# Side-chain swaps in an antibody Fv against an EfeO-type cupredoxin-like protein

The target is the EfeO-type cupredoxin-like domain-containing protein from Azospirillum.

Target sequence: MSAAASPTLAGDDPSFIIEFNDGTMSPQRLEVPADTRFELRLVNKGRTPAEFESLPLRKEKVLAPESESFMVIKGLDPGEYPFFDDFHPEAPPAVLVAK

Starting Fv, numbered sequentially along each chain: VH: EVQLQESGPSLVKPSQTLSLTCSVTGDSVTRNYWSWIRKFPGNKLEYMGYIGLLGDTGYHPSLKSRISITRDTSKNQYYLQLNSVTTEDTATYYCARFAFDYWGQGTSVTVSS VL: DIVLTQSPATLSVTPGDSVSLSCRASQSIDEKLHWYQQKSHESPRLLIKYVKYLESGIPSRFSGSGSGTDFTLSINSVETEDFGMYFCQQKSSQLYTFGGGTKLEIK

Computed backbone of the complex, before any changes:
């Protein structure tokens, strides 16, 4: 009952979306799997630049107006990982919650 | 509108602890990251460290043994403590929001006997 | 440590001149460089984020360029209010190093 050993392809990762819109981030609380690699898709719908920045993740991505990007996050320990938009610092920080 | 204001002594003796307060209005110390920066004579700026949303801190490695950044959420203030100061710690001290879009006016501190 | 070297240390100009201020990083910082102005007796003022994104309220005569290790702040037609210190800052590492500054002064 041995399955053939196949490499796991990057396209099999769970994928989550964060939207930015001229000083808003949605969702404000995003649940992601702990200890699991996942893709984070970043969508800037606004007419101003935006940024995903998280100090505990050590991740940063600048988004041009009306653009998209993505990043791969390697397995996170369970916990909360705040992120913010440095182009819109008045916006409330959001959080990734790894469970 | 976000405003930051530093307060504390202007003169501290060597080997003592420098203690400064940053009072924040127009934002919450629990809803952002907050920094301390200093400017030495001769216009050199040094990032000292931060305190974040969860009370988490990060410090410049050269200061890690002497620095403490704390907060009081009920007063909407955060604090700098720098132990065992020397004349090399003479500087203007600034508090700033982590995006560096808002700074306090700065407070001049001289370390002298 | 990432070292930011600004040049020249002092730049003397007449109002109306166009100028460029240099910032060089000791290693690549991609585009993670910001520019600040500090006038006498004032706190630093953020001018430009990430090389080229002008902050709200900053006049369009300011612009930035560069990537990797070599960065430039340009002021087209200097105004009397522009005299003061200019600092670059990197955010590629958690140390957030500042350059030594360029003093822009009236000739």
């Amino acid at each position: 009952m041995s399955a053939a050993a196949s490499p796991t392809l990057a396209g099999d990762d769970p994928s989550f979306i964060i939207e930015f819109n001229d000083g808003t981030m949605s969702p404000q609380r995003l649940e992601v799997p702990a200890d699991t690699r996942f893709e984070l898709r970043l969508v800037n719908k606004g007419r101003t630049p935006a940024e995903f920045e998280s100090l505990p993740l050590r991740k940063e991505k600048v988004l041009a107006p009306e653009s998209e990007s993505f990043m791969v996050i390697k397995g996170l320990d369970p916990g909360e990982y705040p992120f913010f938009d440095d182009f819109h610092p008045e916006a409330p920080p959001a959080v990734l919650v790894a469970k | 509108e976000v405003q930051l204001q530093e307060s504390g002594p202007s003169l501290v003796k060597p080997s003592q602890t420098l203690s400064l307060t940053c009072s924040v209005t127009g934002d919450s110390v629990t809803r952002n990251y907050w920094s301390w920066i200093r400017k030495f004579p001769g216009n050199k700026l040094e990032y000292m460290g931060y305190i974040g949303l969860l009370g988490d801190t990060g410090y410049h490695p050269s200061l890690k043994s002497r620095i403490s950044i704390t907060r009081d959420t009920s007063k909407n203030q955060y604090y700098l403590q720098l132990n065992s100061v020397t004349t090399e710690d003479t500087a203007t001290y600034y508090c700033a929001r982590f995006a560096f879009d808002y700074w306090g006016q700065g407070t001049s501190v001289t370390v002298s006997s | 440590d990432i070292v930011l070297t600004q040049s020249p240390a002092t730049l003397s100009v007449t109002p109306g001149d166009s100028v460029s201020l240099s910032c060089r990083a000791s290693q690549s910082i991609d585009e993670k460089l910001h520019w600040y102005q500090q006038k006498s007796h004032e706190s630093p003022r953020l001018l430009i984020k990430y090389v080229k994104y002008l902050e709200s309220g900053i006049p369009s005569r300011f612009s930035g360029s560069g990537s990797g290790t070599d960065f430039t702040l340009s002021i087209n037609s200097v105004e009397t209010e522009d005299f003061g210190m200019y600092f670059c800052q990197q955010k590629s590492s958690q140390l957030y190093t500042f350059g030594g500054g360029t003093k822009l002064e009236i000739k």

All structures here are computed rather than measured, so every effect on binding is a prediction.

## 1. VH F98→L and VL Y53→L

Applied to the starting Fv, our first parent, VH F98→L and VL Y53→L are predicted to be neutral for binding. VH L98 only grazes target L55 and F84, where the phenylalanine packed, and VL L53 keeps target F87 but loses P49. VH R97 and VL K49 also lose contacts. The thinner interface does not explain the unchanged outcome, and the parent stays.

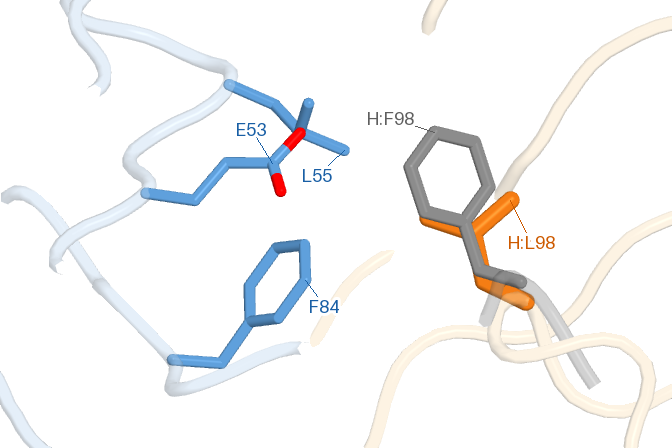
VH F98→L near target E53, L55 and F84, with the old side chain gray, the new one orange and the target blue. Here and below, any dashes link polar atoms that lie close in one sampled model; the text goes by what most predictions agree on, which may be fewer bonds.

## 2. VH Y33→G and VH Y50→F

If VH Y33→G and VH Y50→F are introduced, binding is expected to weaken. In the parent, both tyrosines lie against target L55, and VH Y33 also covers target F84. The candidate cannot be placed reliably. I suspect the ring lost to glycine, but the two swaps are not separated here.

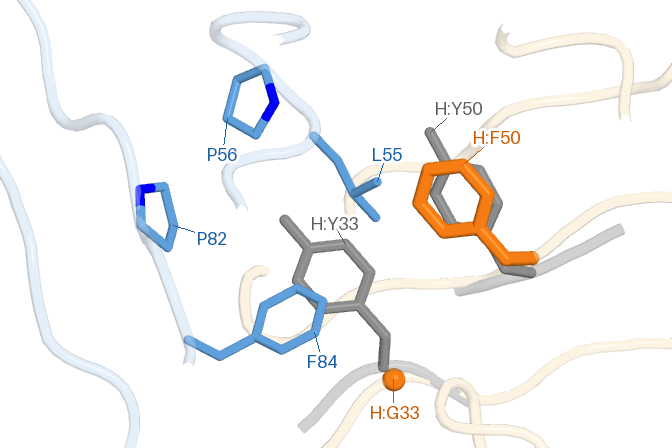
VH Y33→G and VH Y50→F with target L55, P56, P82 and F84.

## 3. VL Y50→E and VL Y53→S

With VL Y50→E and VL Y53→S, the modeled Fv appears to bind far less tightly. The parent's VL Y50 hydrogen-bonds to target E51 and E60, and both tyrosines rest on target F87. No dependable pose emerges. A glutamate beside two target carboxylates is plausibly repelled, while serine offers little surface to replace a ring.

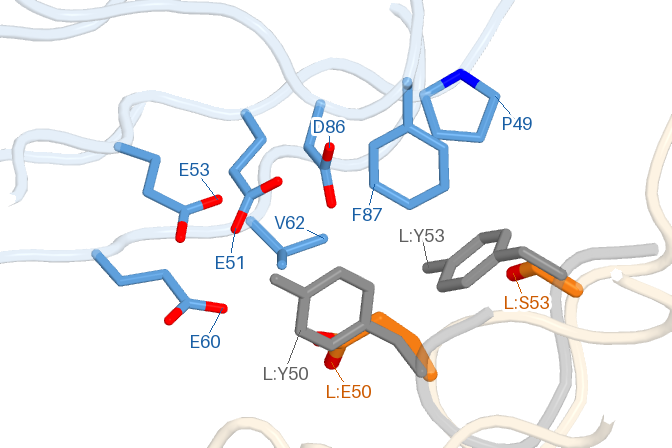
VL Y50→E and VL Y53→S, laid onto the parent's pose, with target P49, E51, E53, E60, V62, D86 and F87.

## 4. VH A99→S and VL K32→L

VH A99→S and VL K32→L are predicted to be neutral together. Serine sits on target P89 as alanine did, and leucine takes over the lysine's packing against target E60. VL Y50 gains a hydrogen bond to target D86 without evident benefit, so neither swap is kept.

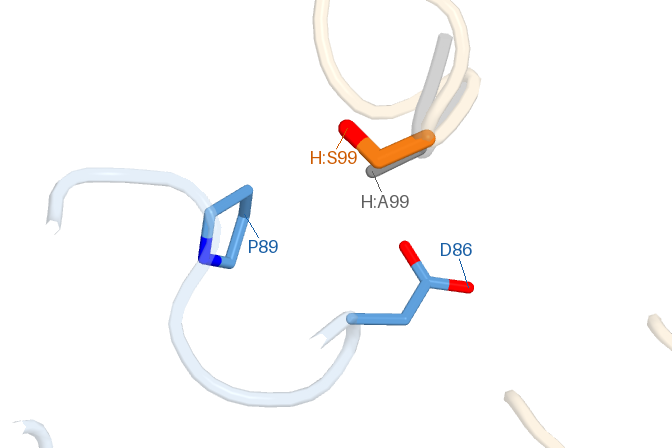
VH A99→S beside target D86 and P89.

## 5. VH L53→I and VL Y96→A

Introducing VH L53→I and VL Y96→A improves predicted binding, and this candidate becomes the parent. Isoleucine covers target P82 and P93 just as leucine did. Alanine gives up the tyrosine's glancing contact with target L55, and VH D101 eases off target P89. These contacts do not explain the gain, and neither swap can take sole credit.

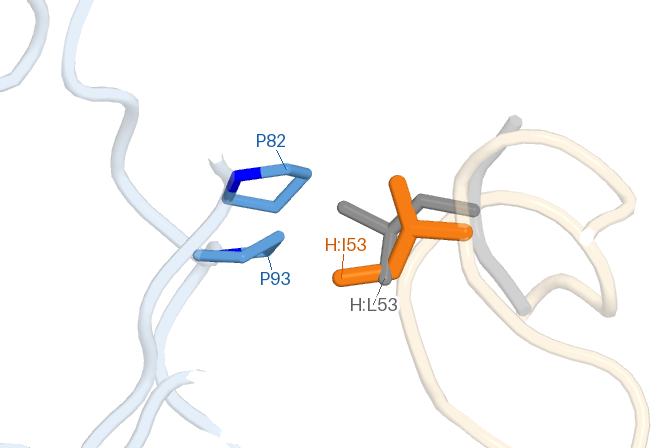
VH L53→I beside target P82 and P93.

## 6. VH F98→T

With VH F98→T, the Fv is modeled as binding far less tightly. Phenylalanine packs against target L55 and F84, whereas the threonine candidate has no trustworthy pose. Since leucine is tolerated in candidate 1, this patch probably needs more nonpolar reach than a short, polar side chain provides.

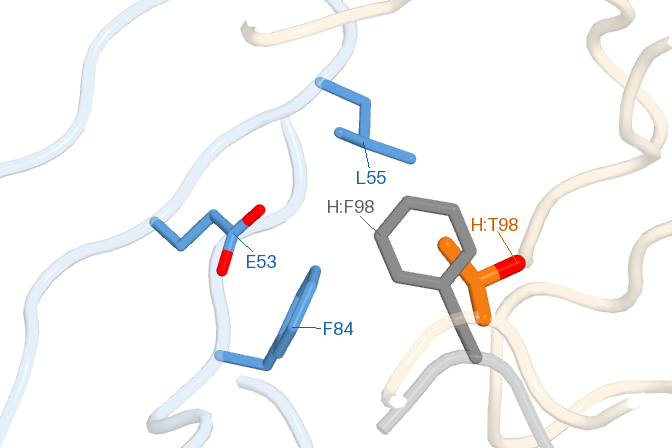
VH F98→T with target E53, L55 and F84.

## 7. VL S93→N

Applied to this parent, VL S93→N is predicted to be neutral. Serine has no lasting target contact, while asparagine reaches target R58. Touching a flexible arginine presumably adds little, and the serine stays.

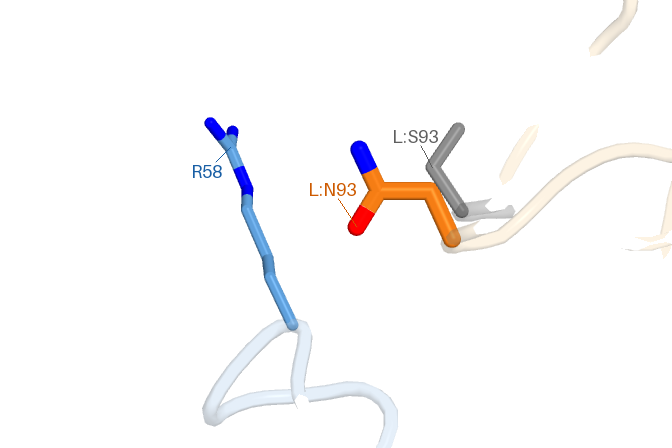
VL S93→N beside target R58.

## 8. VH Y50→F and VL Y50→V

If VH Y50→F and VL Y50→V go in, computed binding stays about the same, and the parent is retained. VH F50 still meets target L55, suggesting that the hydroxyl is dispensable. VL V50 keeps target V62 and F87 but loses the hydrogen bonds to E51 and E60, while VL Q94 picks up target R58. Either those bonds are worth little or the other changes compensate.

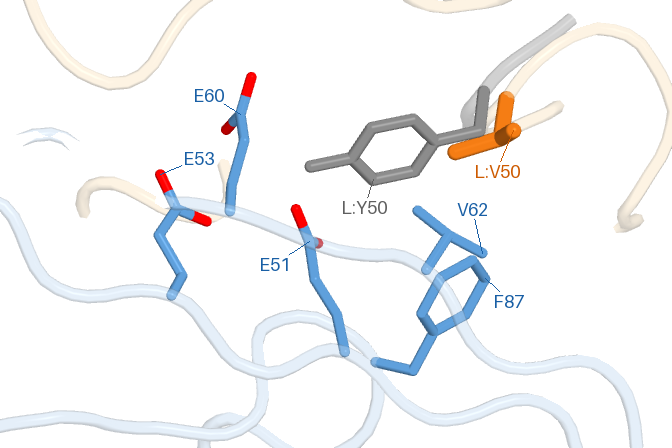
VL Y50→V with target E51, E53, E60, V62 and F87.

## 9. VH A99→L and VL Y53→I

Together, VH A99→L and VL Y53→I are predicted to be strongly detrimental. In the parent, the alanine fits against target P89 and the tyrosine spans target P49 and F87. Without a reliable pose, I can only infer that leucine crowds the proline, that branched isoleucine replaces a flat ring poorly, or both.

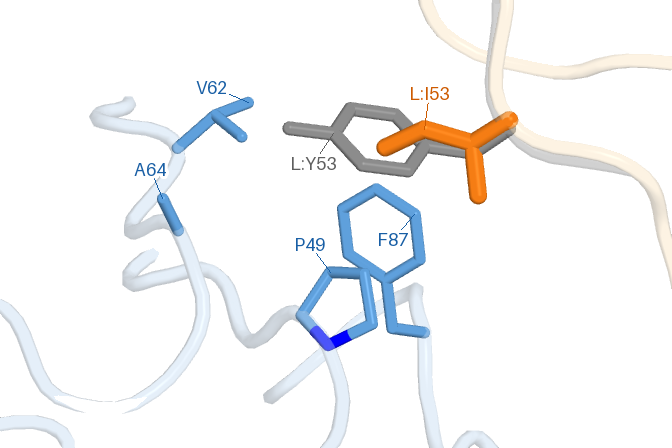
VL Y53→I, laid onto the parent's pose, with target P49, V62, A64 and F87.

## 10. VH N32→R and VH F98→Y

With VH N32→R and VH F98→Y, the modeled Fv appears to bind far more tightly, and both swaps are carried forward. Where asparagine only brushed target P89, arginine hydrogen-bonds to the backbone of P89, E90 and A91 and leans on E90. VH Y98 preserves the ring packing on target L55 and F84, and VL K49 gains a bond to the backbone of target F87. Arginine's length and multiple donors suit a loop's exposed carbonyls, though the tyrosine may contribute too.

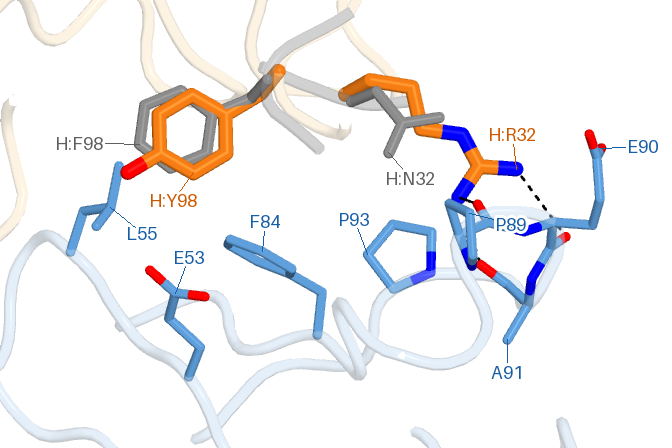
VH N32→R and VH F98→Y with target E53, L55, F84, P89, E90, A91 and P93.

## 11. VH R97→F and VL Y53→H

Applied to the new parent, VH R97→F and VL Y53→H are predicted to be highly detrimental. Phenylalanine settles on target P89, which the arginine only skimmed, and histidine keeps the tyrosine's partners, target P49 and F87. However, VH A99 loses target P89, and VL K49 loses both its bond and its packing with target F87. The cost may lie in these disturbed neighbors.

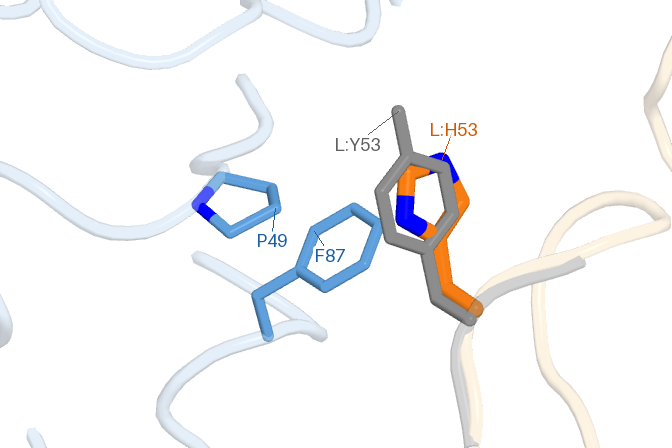
VL Y53→H near target P49 and F87, with the parent laid onto the new pose.

## 12. VH Y33→F

If VH Y33→F is introduced, binding is expected to weaken sharply. The ring still covers target L55 and F84 and even adds P56, while VH R32 loses its packing on target E90. That hardly explains so large a drop. The hydroxyl seems to matter, although it shows no hydrogen bond to the target.

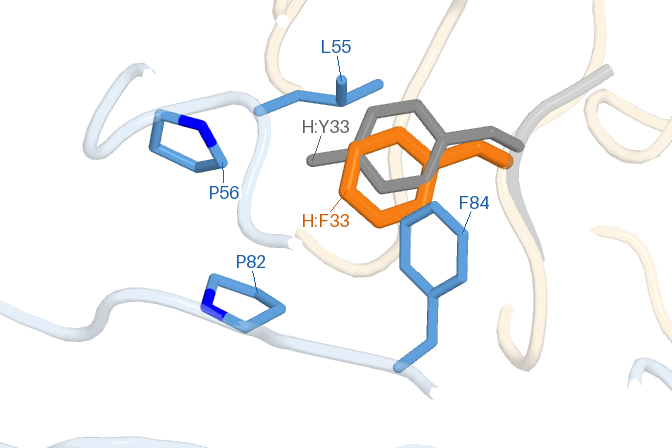
VH Y33→F with target L55, P56, P82 and F84.

## 13. VL Y50→L

With VL Y50→L, the Fv is predicted to bind more tightly and becomes the parent. Leucine gives up the tyrosine's hydrogen bond and packing with target E51, keeps V62 and F87, and adds P49. Elsewhere, VH Y98 gains packing on target E53 and VH R32 loses it on target E90. Leucine probably fits this nonpolar patch better, reaching a proline that the shorter valine misses.

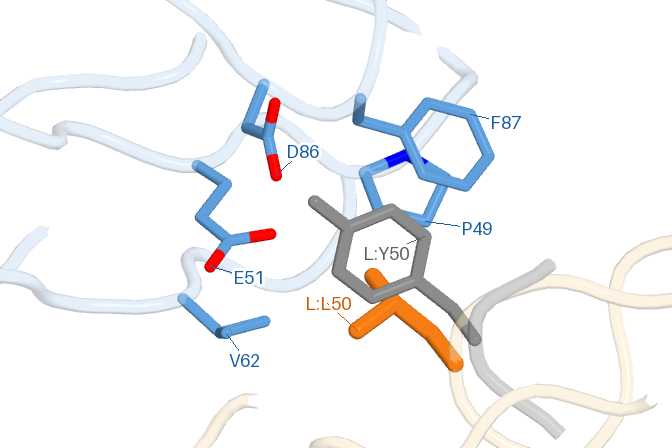
VL Y50→L with target P49, E51, V62, D86 and F87.

## 14. VH D101→F and VL K49→I

The pair VH D101→F and VL K49→I is predicted to be very harmful to binding. The parent's aspartate hardly meets target P89, but its lysine lies on target F87 and bonds to that residue's backbone. No convincing pose results. Isoleucine cannot make that bond, though the bulky phenylalanine could also distort CDR-H3.

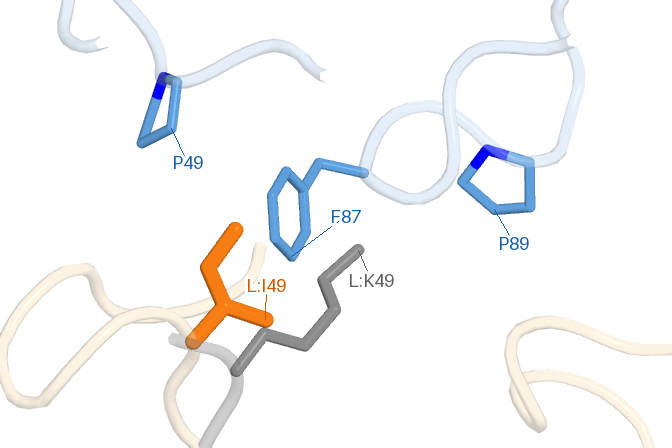
VL K49→I with target P49, F87 and P89.

## 15. VL S93→N

If VL S93→N is introduced into this later parent, predicted binding again stays about the same. A faint contact with target E60 becomes a backbone hydrogen bond, and VH D101 packs against target P89. The bond may merely replace one to water, and the swap is dropped.

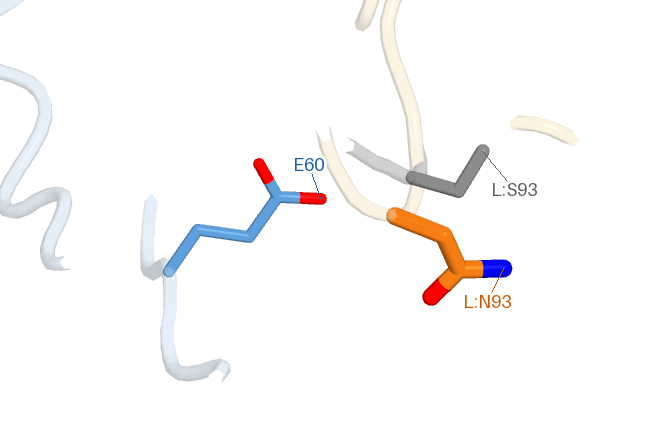
VL S93→N beside target E60.

## 16. VL V51→A and VL S92→I

With VL V51→A and VL S92→I, the modeled Fv appears to bind just as tightly. Before and after, VL position 51 has no stable target contact and VL position 92 only grazes target E60. Packing of VH Y98 on target E53 and of VL K32 on target E60 disappears at no evident cost. The parent stays.

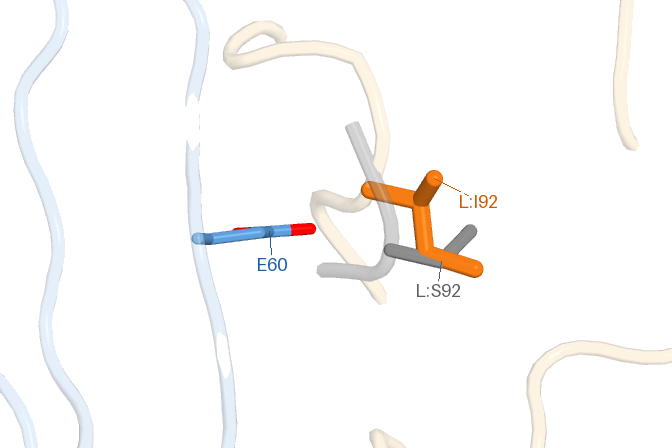
VL S92→I beside target E60.

## 17. VH A99→S and VL S93→N

Applied together, VH A99→S and VL S93→N are predicted to be neutral and are not kept. VH S99 retains target P89 and adds a hydrogen bond to D86, while VL N93, like the serine before it, only skims target E60. The cost of desolvating the new hydroxyl may cancel the value of its bond.

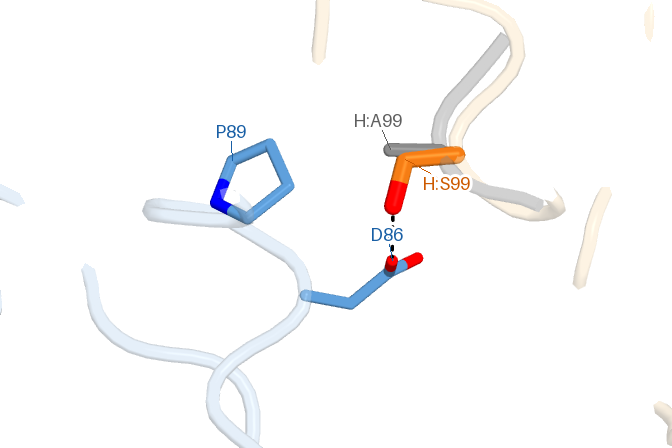
VH A99→S with target D86 and P89.

## The resulting design and what the target wants

Candidate 13 is the best overall, with predicted binding far better than the starting Fv's. It carries VH N32→R, L53→I and F98→Y, together with VL Y50→L and Y96→A.

Final sequence: VH: EVQLQESGPSLVKPSQTLSLTCSVTGDSVTRRYWSWIRKFPGNKLEYMGYIGILGDTGYHPSLKSRISITRDTSKNQYYLQLNSVTTEDTATYYCARYAFDYWGQGTSVTVSS VL: DIVLTQSPATLSVTPGDSVSLSCRASQSIDEKLHWYQQKSHESPRLLIKLVKYLESGIPSRFSGSGSGTDFTLSINSVETEDFGMYFCQQKSSQLATFGGGTKLEIK

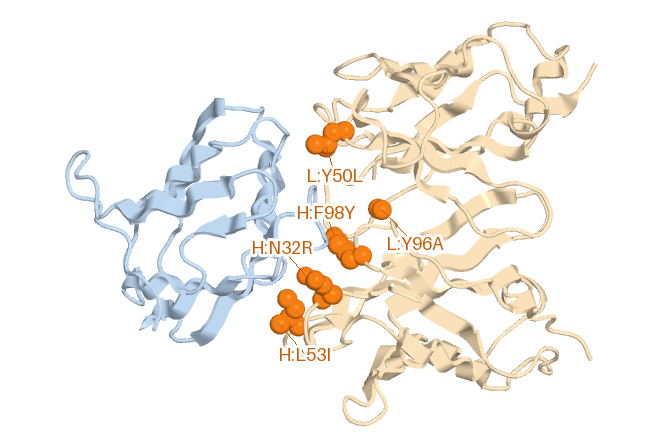
The whole final complex, with the target pale blue, the binder pale orange and side chains that differ from the start as orange spheres.

The predictions favor covering the target's nonpolar patches. Target L55 and F84 take tyrosine at VH 33 and a large side chain at VH 98, tyrosine in the best design, where it also hydrogen-bonds to target E53. A ring at VH 50 adds cover on target L55. Target P49, V62 and F87 favor leucine at VL 50, with VL Y53 alongside, while VH I53 covers target P82 and P93.

Around these patches, the favored design uses long, basic side chains. VH R32 bonds to the backbone of target P89 through A91, and VL K49 to that of target F87. VL K91 and K32 form salt bridges with target D86 and E60, respectively. VH 99, against target P89, tolerates small residues, either alanine or serine.

The clearest things to avoid are phenylalanine at VH 33 and threonine at VH 98. Paired swaps also caution, less conclusively, against an acid at VL 50, bulky hydrophobes at VH 97, 99 or 101, and replacing VL K49. Extra contacts from VL 93 bring no predicted gain.